# Mutating a nanobody against a Rho RNA-BD domain-containing protein

The target was a Rho RNA-BD domain-containing protein from Alphaproteobacteria.

Target sequence: MNLQELKQKSPSELISQAEKLGIKNPSTLRKQEILFSILKKLADKNEQITGGGVLEVLQDGFGFLRAIESNYLPGPDDIYVSPSQIRKFGLRTGDSVEGEIRAPKDAERYFALLKVSQINFETPEKARNLKKHLII

Starting nanobody, numbered sequentially along the chain: QVQLQESGGGLVQSGGSLRLSCAASRNISLFLSMGWYRQAPGNQRELVASITIRGRTYYVDSVKGRFTISRDIAENTVYLQMNSLNPEDTAVYYCKGFQFDDDEDYDYWGKGTQVTVSS

Predicted structure:
Amino acid sequence: MNLQELKQKSPSELISQAEKLGIKNPSTLRKQEILFSILKKLADKNEQITGGGVLEVLQDGFGFLRAIESNYLPGPDDIYVSPSQIRKFGLRTGDSVEGEIRAPKDAERYFALLKVSQINFETPEKARNLKKHLII
Amino acid sequence: QVQLQESGGGLVQSGGSLRLSCAASRNISLFLSMGWYRQAPGNQRELVASITIRGRTYYVDSVKGRFTISRDIAENTVYLQMNSLNPEDTAVYYCKGFQFDDDEDYDYWGKGTQVTVSS
């Protein structure tokens, strides 16, 4: 299940999908609450969750994948990217990143990037090689 | 290894206030989030309040408007201001730090501090 594809659905489509998953009274929930409930149900069934966005690297060295539908502004479905991941893949602000994500836990309040599938629409291996050739 | 140490617990009368502190042995900017949990006798440990690396806060319904979580990055400390306490708030309160690094989650817990609210 891709987070961005799910976010593009209408409220009525999200309510219908939530009902099929056994989520109670989804019509009383805000869109974001319906989205999180659906993703939590899918994660409980061990279904892979994917997502992405455009990376903003912050002053402390971590980052967030920002969604285009939020005009790349901070939002509740931003995906946390650790400093180790940024260093490992040579990521920079403005990079488009896609991959496996983990739904937020109780205290975290953010999705987290588990595995990188694409960087600027290339595999991580190819993207790393392109950046290596640009460093002179 | 990160160590978390709570302080500020104690005995207080109903309607009173306490401020809990959680001092970290390393820079708290390592944590994606930090939070306060509590456990009353015979119950499971439950989340009370959390604050994320960007300063966003969350509270369970039973403490909204009464409790405030905050942090001081320079002091490596997270606080829980508890106002309008009632006996149902009696519990051991634990500080938790959550770090996500690469693809792994790391949980760090304090030893807890007792809060007892008398009627």

Every structure and every effect on binding described here was computed rather than measured.

## Candidate 1: F100H

With F100H adopted, the target was predicted to be held more tightly. In the binder's CDR3, F100 had lain against target Y80, A112, L113 and L114. Histidine kept Y80 and A112, gave up L114 and hydrogen-bonded to the L113 backbone. Binder F98 also gained contact with target R102 and K105, and binder D105 with R102. A ring with polar nitrogens plausibly suited the exposed backbone of this target strand. F100H entered the running best.

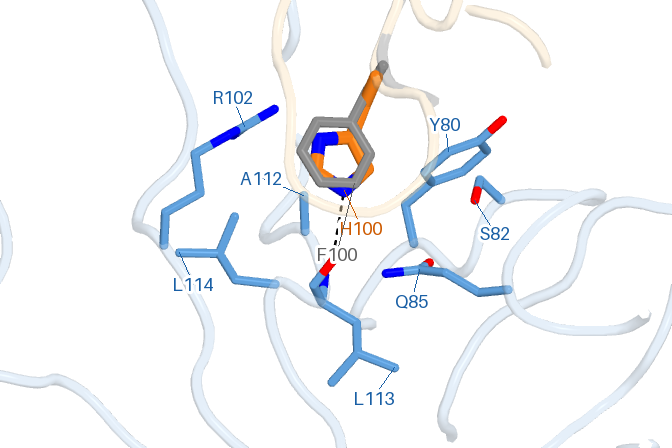
F100H, with the old side chain in gray, the new one in orange and target residues, including Y80, A112, L113 and L114, in blue. These views use one predicted model apiece and draw its polar contacts as dashes; the text follows the consensus of the predictions, so the two can differ.

## Candidate 2: I53V + D101N

I53V + D101N on the binder sent predicted binding down against the running best. In CDR2, valine kept isoleucine's contact with target F62 and added Y80. In CDR3, asparagine preserved aspartate's hydrogen bond to target S84. Binder S29 reached target D60, while binder D105 lost its packing against target R102. These modest shifts did not clearly explain the decline or identify the mutation responsible. Both were dropped.

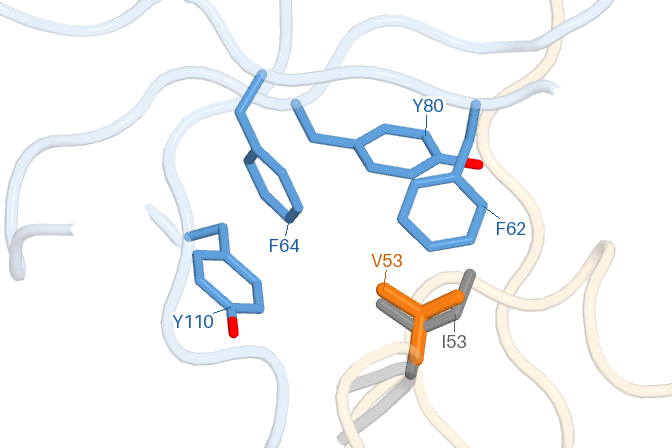
I53V beside target F62, F64, Y80 and Y110.

## Candidate 3: S33F

For S33F, the predicted call was essentially no change in binding. The CDR1 serine had hydrogen-bonded to the backbone of target A107 and touched E108. Phenylalanine rested against both residues but could not make the bond, so added surface may have offset the lost polar contact. The running best kept S33.

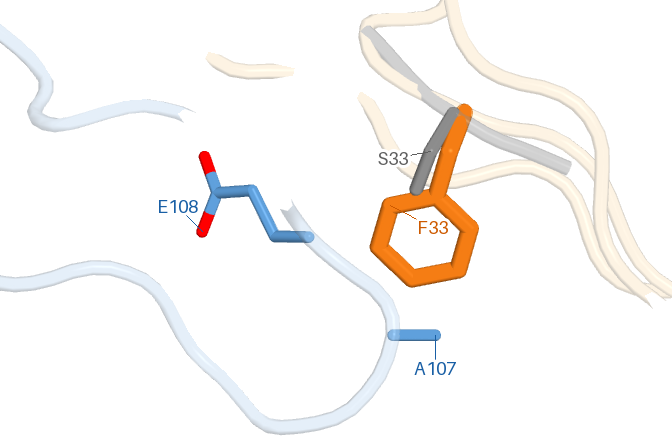
S33F beside target A107 and E108.

## Candidate 4: D105E

The D105E mutant was expected to bind far less avidly than the running best. Binder D105, in CDR3, had formed salt bridges with target R102 and K105. With glutamate, the complex could not be modelled reliably, leaving no new contacts to read. Since the charge was conserved, the extra methylene may have put the carboxylate in the wrong place. D105 stayed.

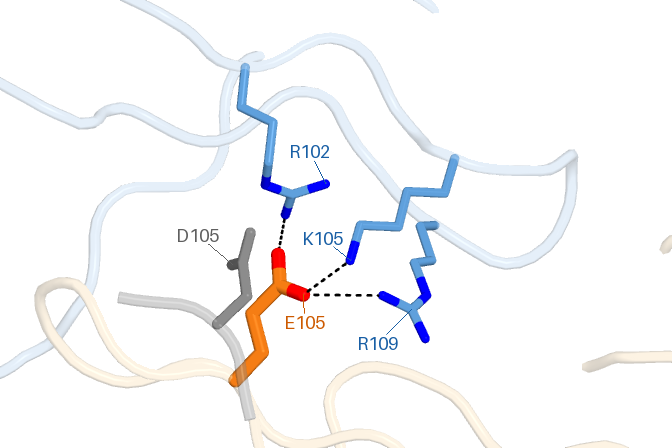
D105E beside target R102, K105 and R109.

## Candidate 5: F98H + D103V

The F98H + D103V variant showed about the same predicted binding as the running best. In CDR3, F98 had leaned on target R102, K105 and E108. Histidine hydrogen-bonded to R102 and kept K105, but lost E108. Valine at binder position 103 touched target L114 as aspartate had, suggesting that this contact did not need a charge, although opposing effects could have cancelled. Neither mutation was carried forward.

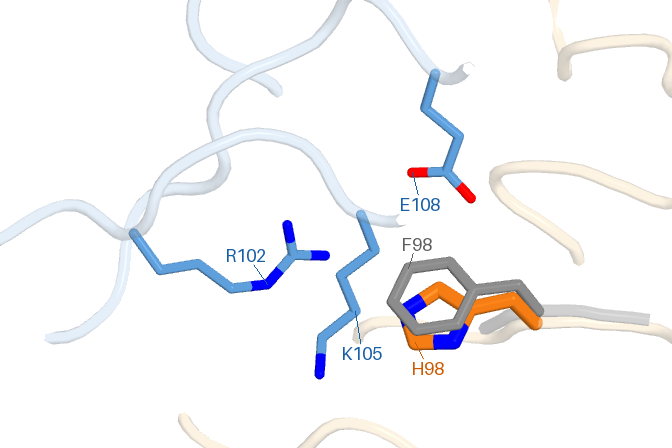
F98H beside target R102, K105 and E108.

## Candidate 6: L32F + F98N

Adopting L32F + F98N was predicted to weaken the hold on the target. In CDR1, phenylalanine kept leucine's contacts with target Y80, E108 and Y110 and added A112. Asparagine at binder position 98, however, only grazed target R102, K105 and E108.

Elsewhere, binder I53 gained target Y80, and binder D103 left target L114. Binder D102 lost its backbone hydrogen bonds to target S82 and Q85, settling against Q85 and K88 instead. Losing the ring at 98 or adding bulk at 32 could have displaced CDR3. The pair was discarded.

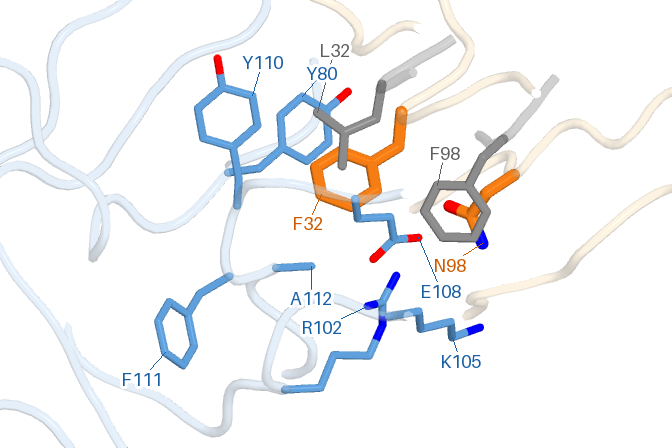
L32F + F98N among target residues including Y80, R102, K105, E108, Y110 and A112.

## Candidate 7: S33A + H100V

S33A + H100V left computed binding roughly flat against the running best. Alanine kept target E108 but lost serine's bond to the A107 backbone. Valine lost histidine's bond to the target L113 backbone and only brushed its surroundings. Binder F98 exchanged target R102 for A107, binder D102 lost its bond to target S82, and binder D103 left target L114.

The contacts did not explain why so many losses cost so little, but the result cautioned against treating the H100 hydrogen bond as indispensable. Neither mutation was kept.

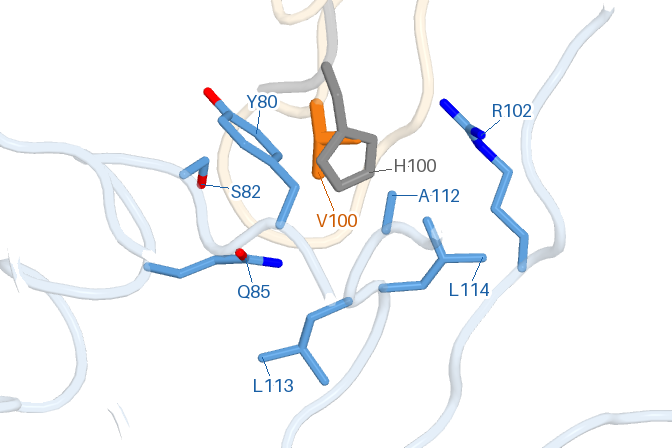
H100V among target residues including Y80, A112, L113 and L114.

## Candidate 8: S50I

The prediction for S50I was a large reduction in binding. Serine and isoleucine at this CDR2 position both touched target A107, and the only contact lost was between binder F98 and target R102. That hardly accounted for the drop. A bulky, branched side chain may have fitted poorly beside the target loop. S50 stayed.

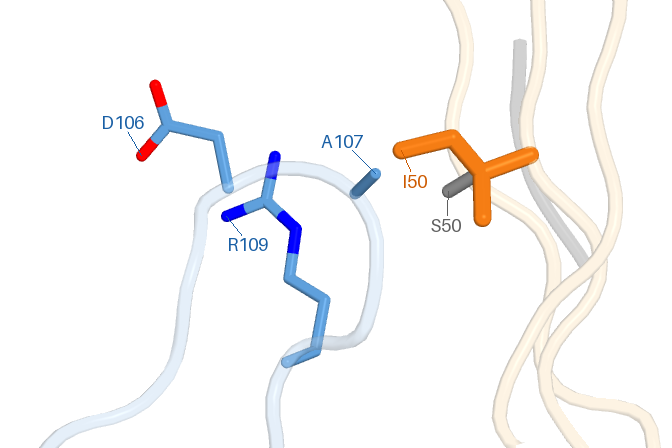
S50I beside target D106, A107 and R109.

## Candidate 9: T52W

The T52W mutant was expected to bind much less avidly than the running best. In CDR2, threonine had nestled against target R109 and Y110 and hydrogen-bonded to Y110. Tryptophan yielded no trustworthy binding arrangement. It removed the hydroxyl and added a large indole, either of which could have spoiled a close fit. T52 was retained.

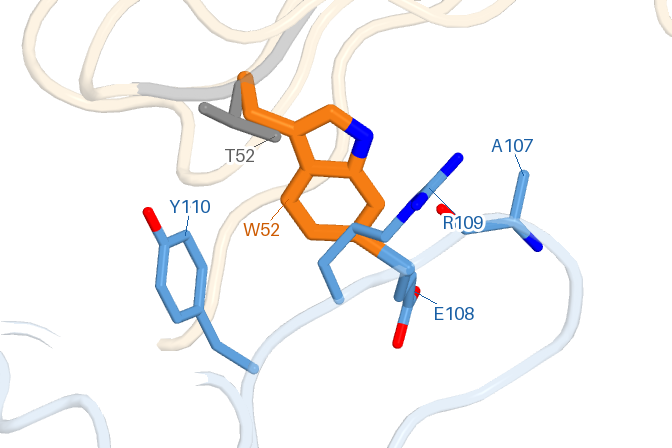
T52W beside the target loop from A107 to Y110.

## Candidate 10: Y58F + D105R

The Y58F + D105R variant showed sharply reduced predicted binding, and its position on the target was uncertain. Binder Y58, in CDR2, had rested on target R109, and phenylalanine removed only its hydroxyl. Arginine at binder position 105 put a positive charge where aspartate had paired with target R102 and K105. Given the D105E result, losing that aspartate was the likelier cause, though it was not isolated here. Both mutations were dropped.

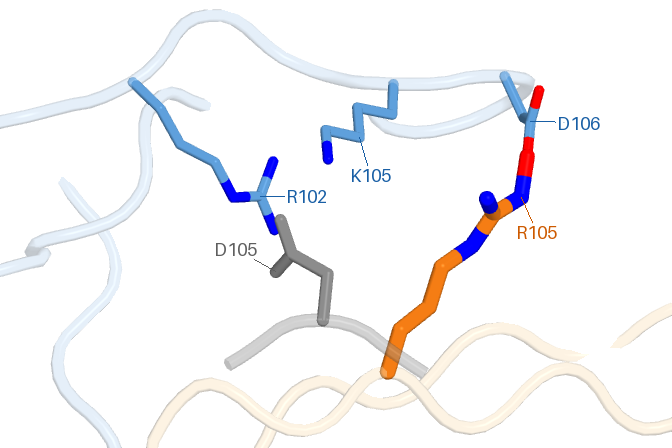
D105R beside target R102, K105 and D106.

## Candidate 11: H100V + D103W

With H100V + D103W, the target was predicted to be held far more weakly. No dependable model emerged to show what replaced the contacts of binder H100 with target Y80, A112 and L113, or of binder D103 with target L114. Valine had been tolerated at each position in other pairings, so suspicion fell on the bulk of tryptophan, alone or combined with H100V. The running best stood.

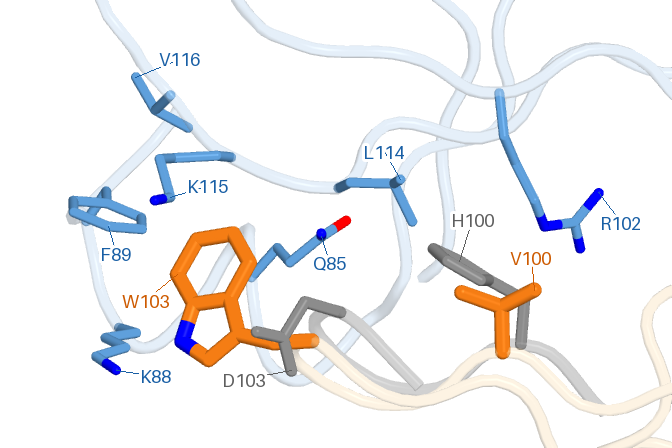
H100V + D103W among target residues including Q85, K88, R102 and L114.

## Candidate 12: L32K + D102E

L32K + D102E drove predicted binding far below the running best, and the binder could not be placed with confidence. Lysine brought a charge to the position where leucine had met target Y80, E108 and Y110, a partly aromatic patch. Glutamate lengthened binder D102, which had made backbone hydrogen bonds to target S82, S84 and Q85 and a salt bridge to K88. Either change could have upset the fit, and neither was kept.

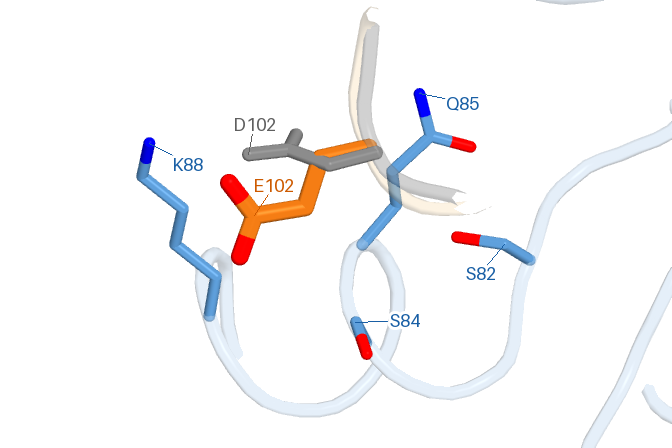
D102E beside target S82, S84, Q85 and K88.

## Candidate 13: Y58V

For Y58V, the predicted call was enhanced binding. The binder's tyrosine had lain against target R109, whereas valine made no consistent contact with the target. The contacts therefore did not explain the gain. Perhaps the smaller side chain let CDR2 sit more comfortably beside the target loop. Y58V joined F100H in the running best.

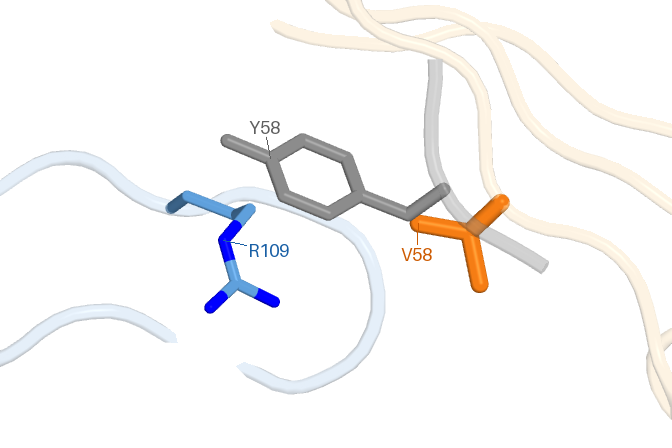
Y58V beside target R109.

## Candidate 14: R54E

The R54E mutant was expected to bind far less avidly than the running best. In CDR2, arginine had touched target F64 while lying near the like-charged R66. Glutamate kept F64, added P74 and formed a salt bridge with R66, but came close to the acidic D78.

Elsewhere, binder S50 gained target E108, binder T52 hydrogen-bonded to target Y110, and binder R56 to the target A107 backbone. Binder S33 and F98 both lost target E108, and F98 also lost K105. The new repulsion and these shifts may have outweighed an attractive-looking salt bridge. R54 stayed.

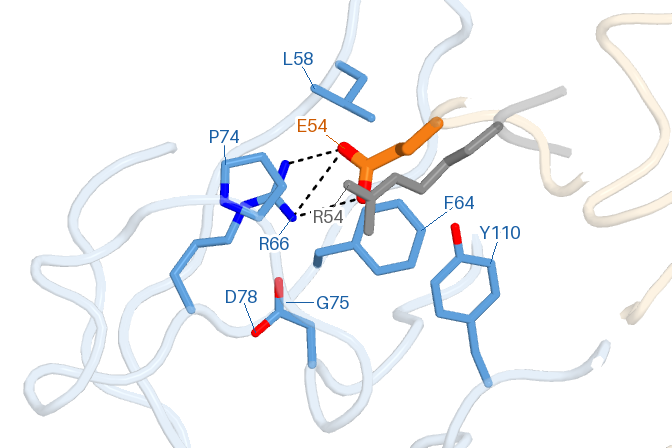
R54E among target residues including F64, R66, P74 and D78.

## Candidate 15: L32V + S33F

The L32V + S33F variant showed improved predicted binding. Valine preserved leucine's contacts with target Y80, E108 and Y110. Serine had by then touched only target E108, whereas phenylalanine spread across D106, A107 and E108. The binder's framework Y37 gained contact and a hydrogen bond with target D106, and binder T52 bonded to target Y110.

S33F alone had been neutral, so the smaller neighbor might have made room for the ring. However, L32V was never tested alone, and Y58V had arrived in the meantime. Both mutations entered the running best.

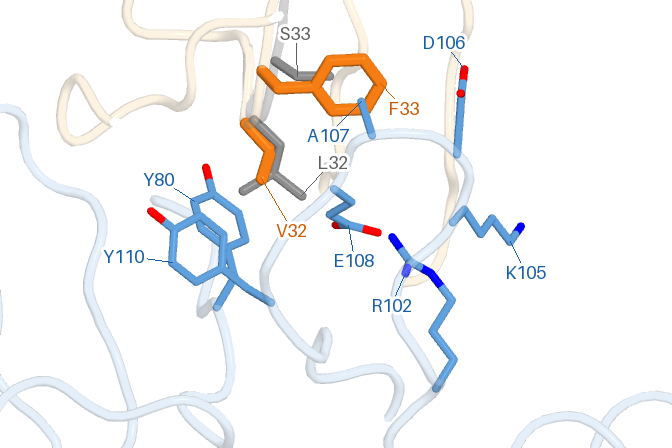
L32V + S33F among target residues including Y80, D106, A107, E108 and Y110.

## Candidate 16: D102P

Adopting D102P was predicted to loosen the hold on the target greatly. Proline merely touched target Q85, giving up aspartate's backbone hydrogen bonds to S82, S84 and Q85 and its salt bridge to K88. Binder D101 also lost target S84, binder D103 lost target L114, and binder L47 lost target A107. Proline lacks both an amide hydrogen and a charge, and it restricts the backbone, which probably disrupted this stretch of CDR3. D102 was retained.

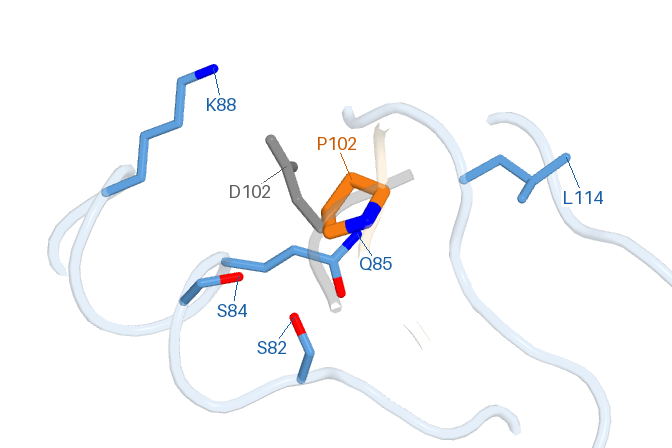
D102P beside target S82, S84, Q85, K88 and L114.

## The final design

The best design overall carried L32V + S33F + Y58V + F100H. It was predicted to bind far better than the starting nanobody, with moderate confidence in the modelled interface.

Final sequence: QVQLQESGGGLVQSGGSLRLSCAASRNISLFVFMGWYRQAPGNQRELVASITIRGRTVYVDSVKGRFTISRDIAENTVYLQMNSLNPEDTAVYYCKGFQHDDDEDYDYWGKGTQVTVSS

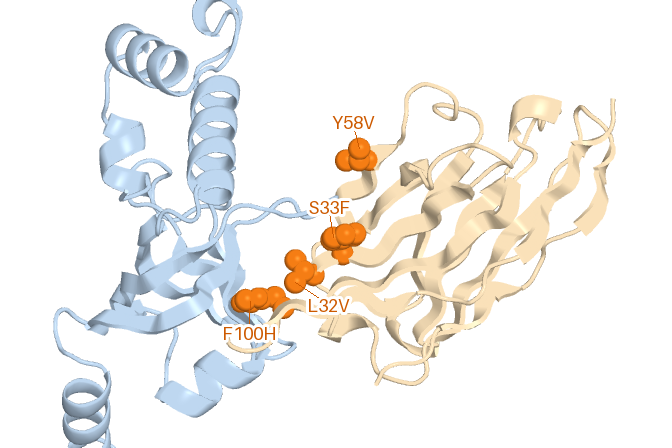
The whole final complex, with the target in pale blue, the binder in pale orange and side chains that differ from the start as orange spheres.

## What the predictions favored for this target

In CDR3, the predictions favored short acidic side chains facing the target's basic residues. Binder D105 paired with target R102 and K105, while binder D102 paired with target K88 and bonded through its backbone to S82, S84 and Q85. Histidine was preferred to phenylalanine at binder position 100, beside target Y80 and the L113 backbone. A ring at binder position 98 appeared useful against target K105.

Along the target loop from D106 to Y110, the favored binder had V32 paired with F33, small S50 and T52, and valine rather than tyrosine at 58. In the final model, that valine did touch target R109, and binder Y37 and K96 engaged target D106. Binder I53 covered target F62 and Y110, and binder R54 lay across target L58, F62 and F64.

The predictions argued against added bulk at binder positions 50 and 52, glutamate at 54 or 105, and proline at 102. Lysine at 32, asparagine at 98, glutamate at 102, tryptophan at 103 and arginine at 105 were also suspect, though each was tested only alongside another mutation.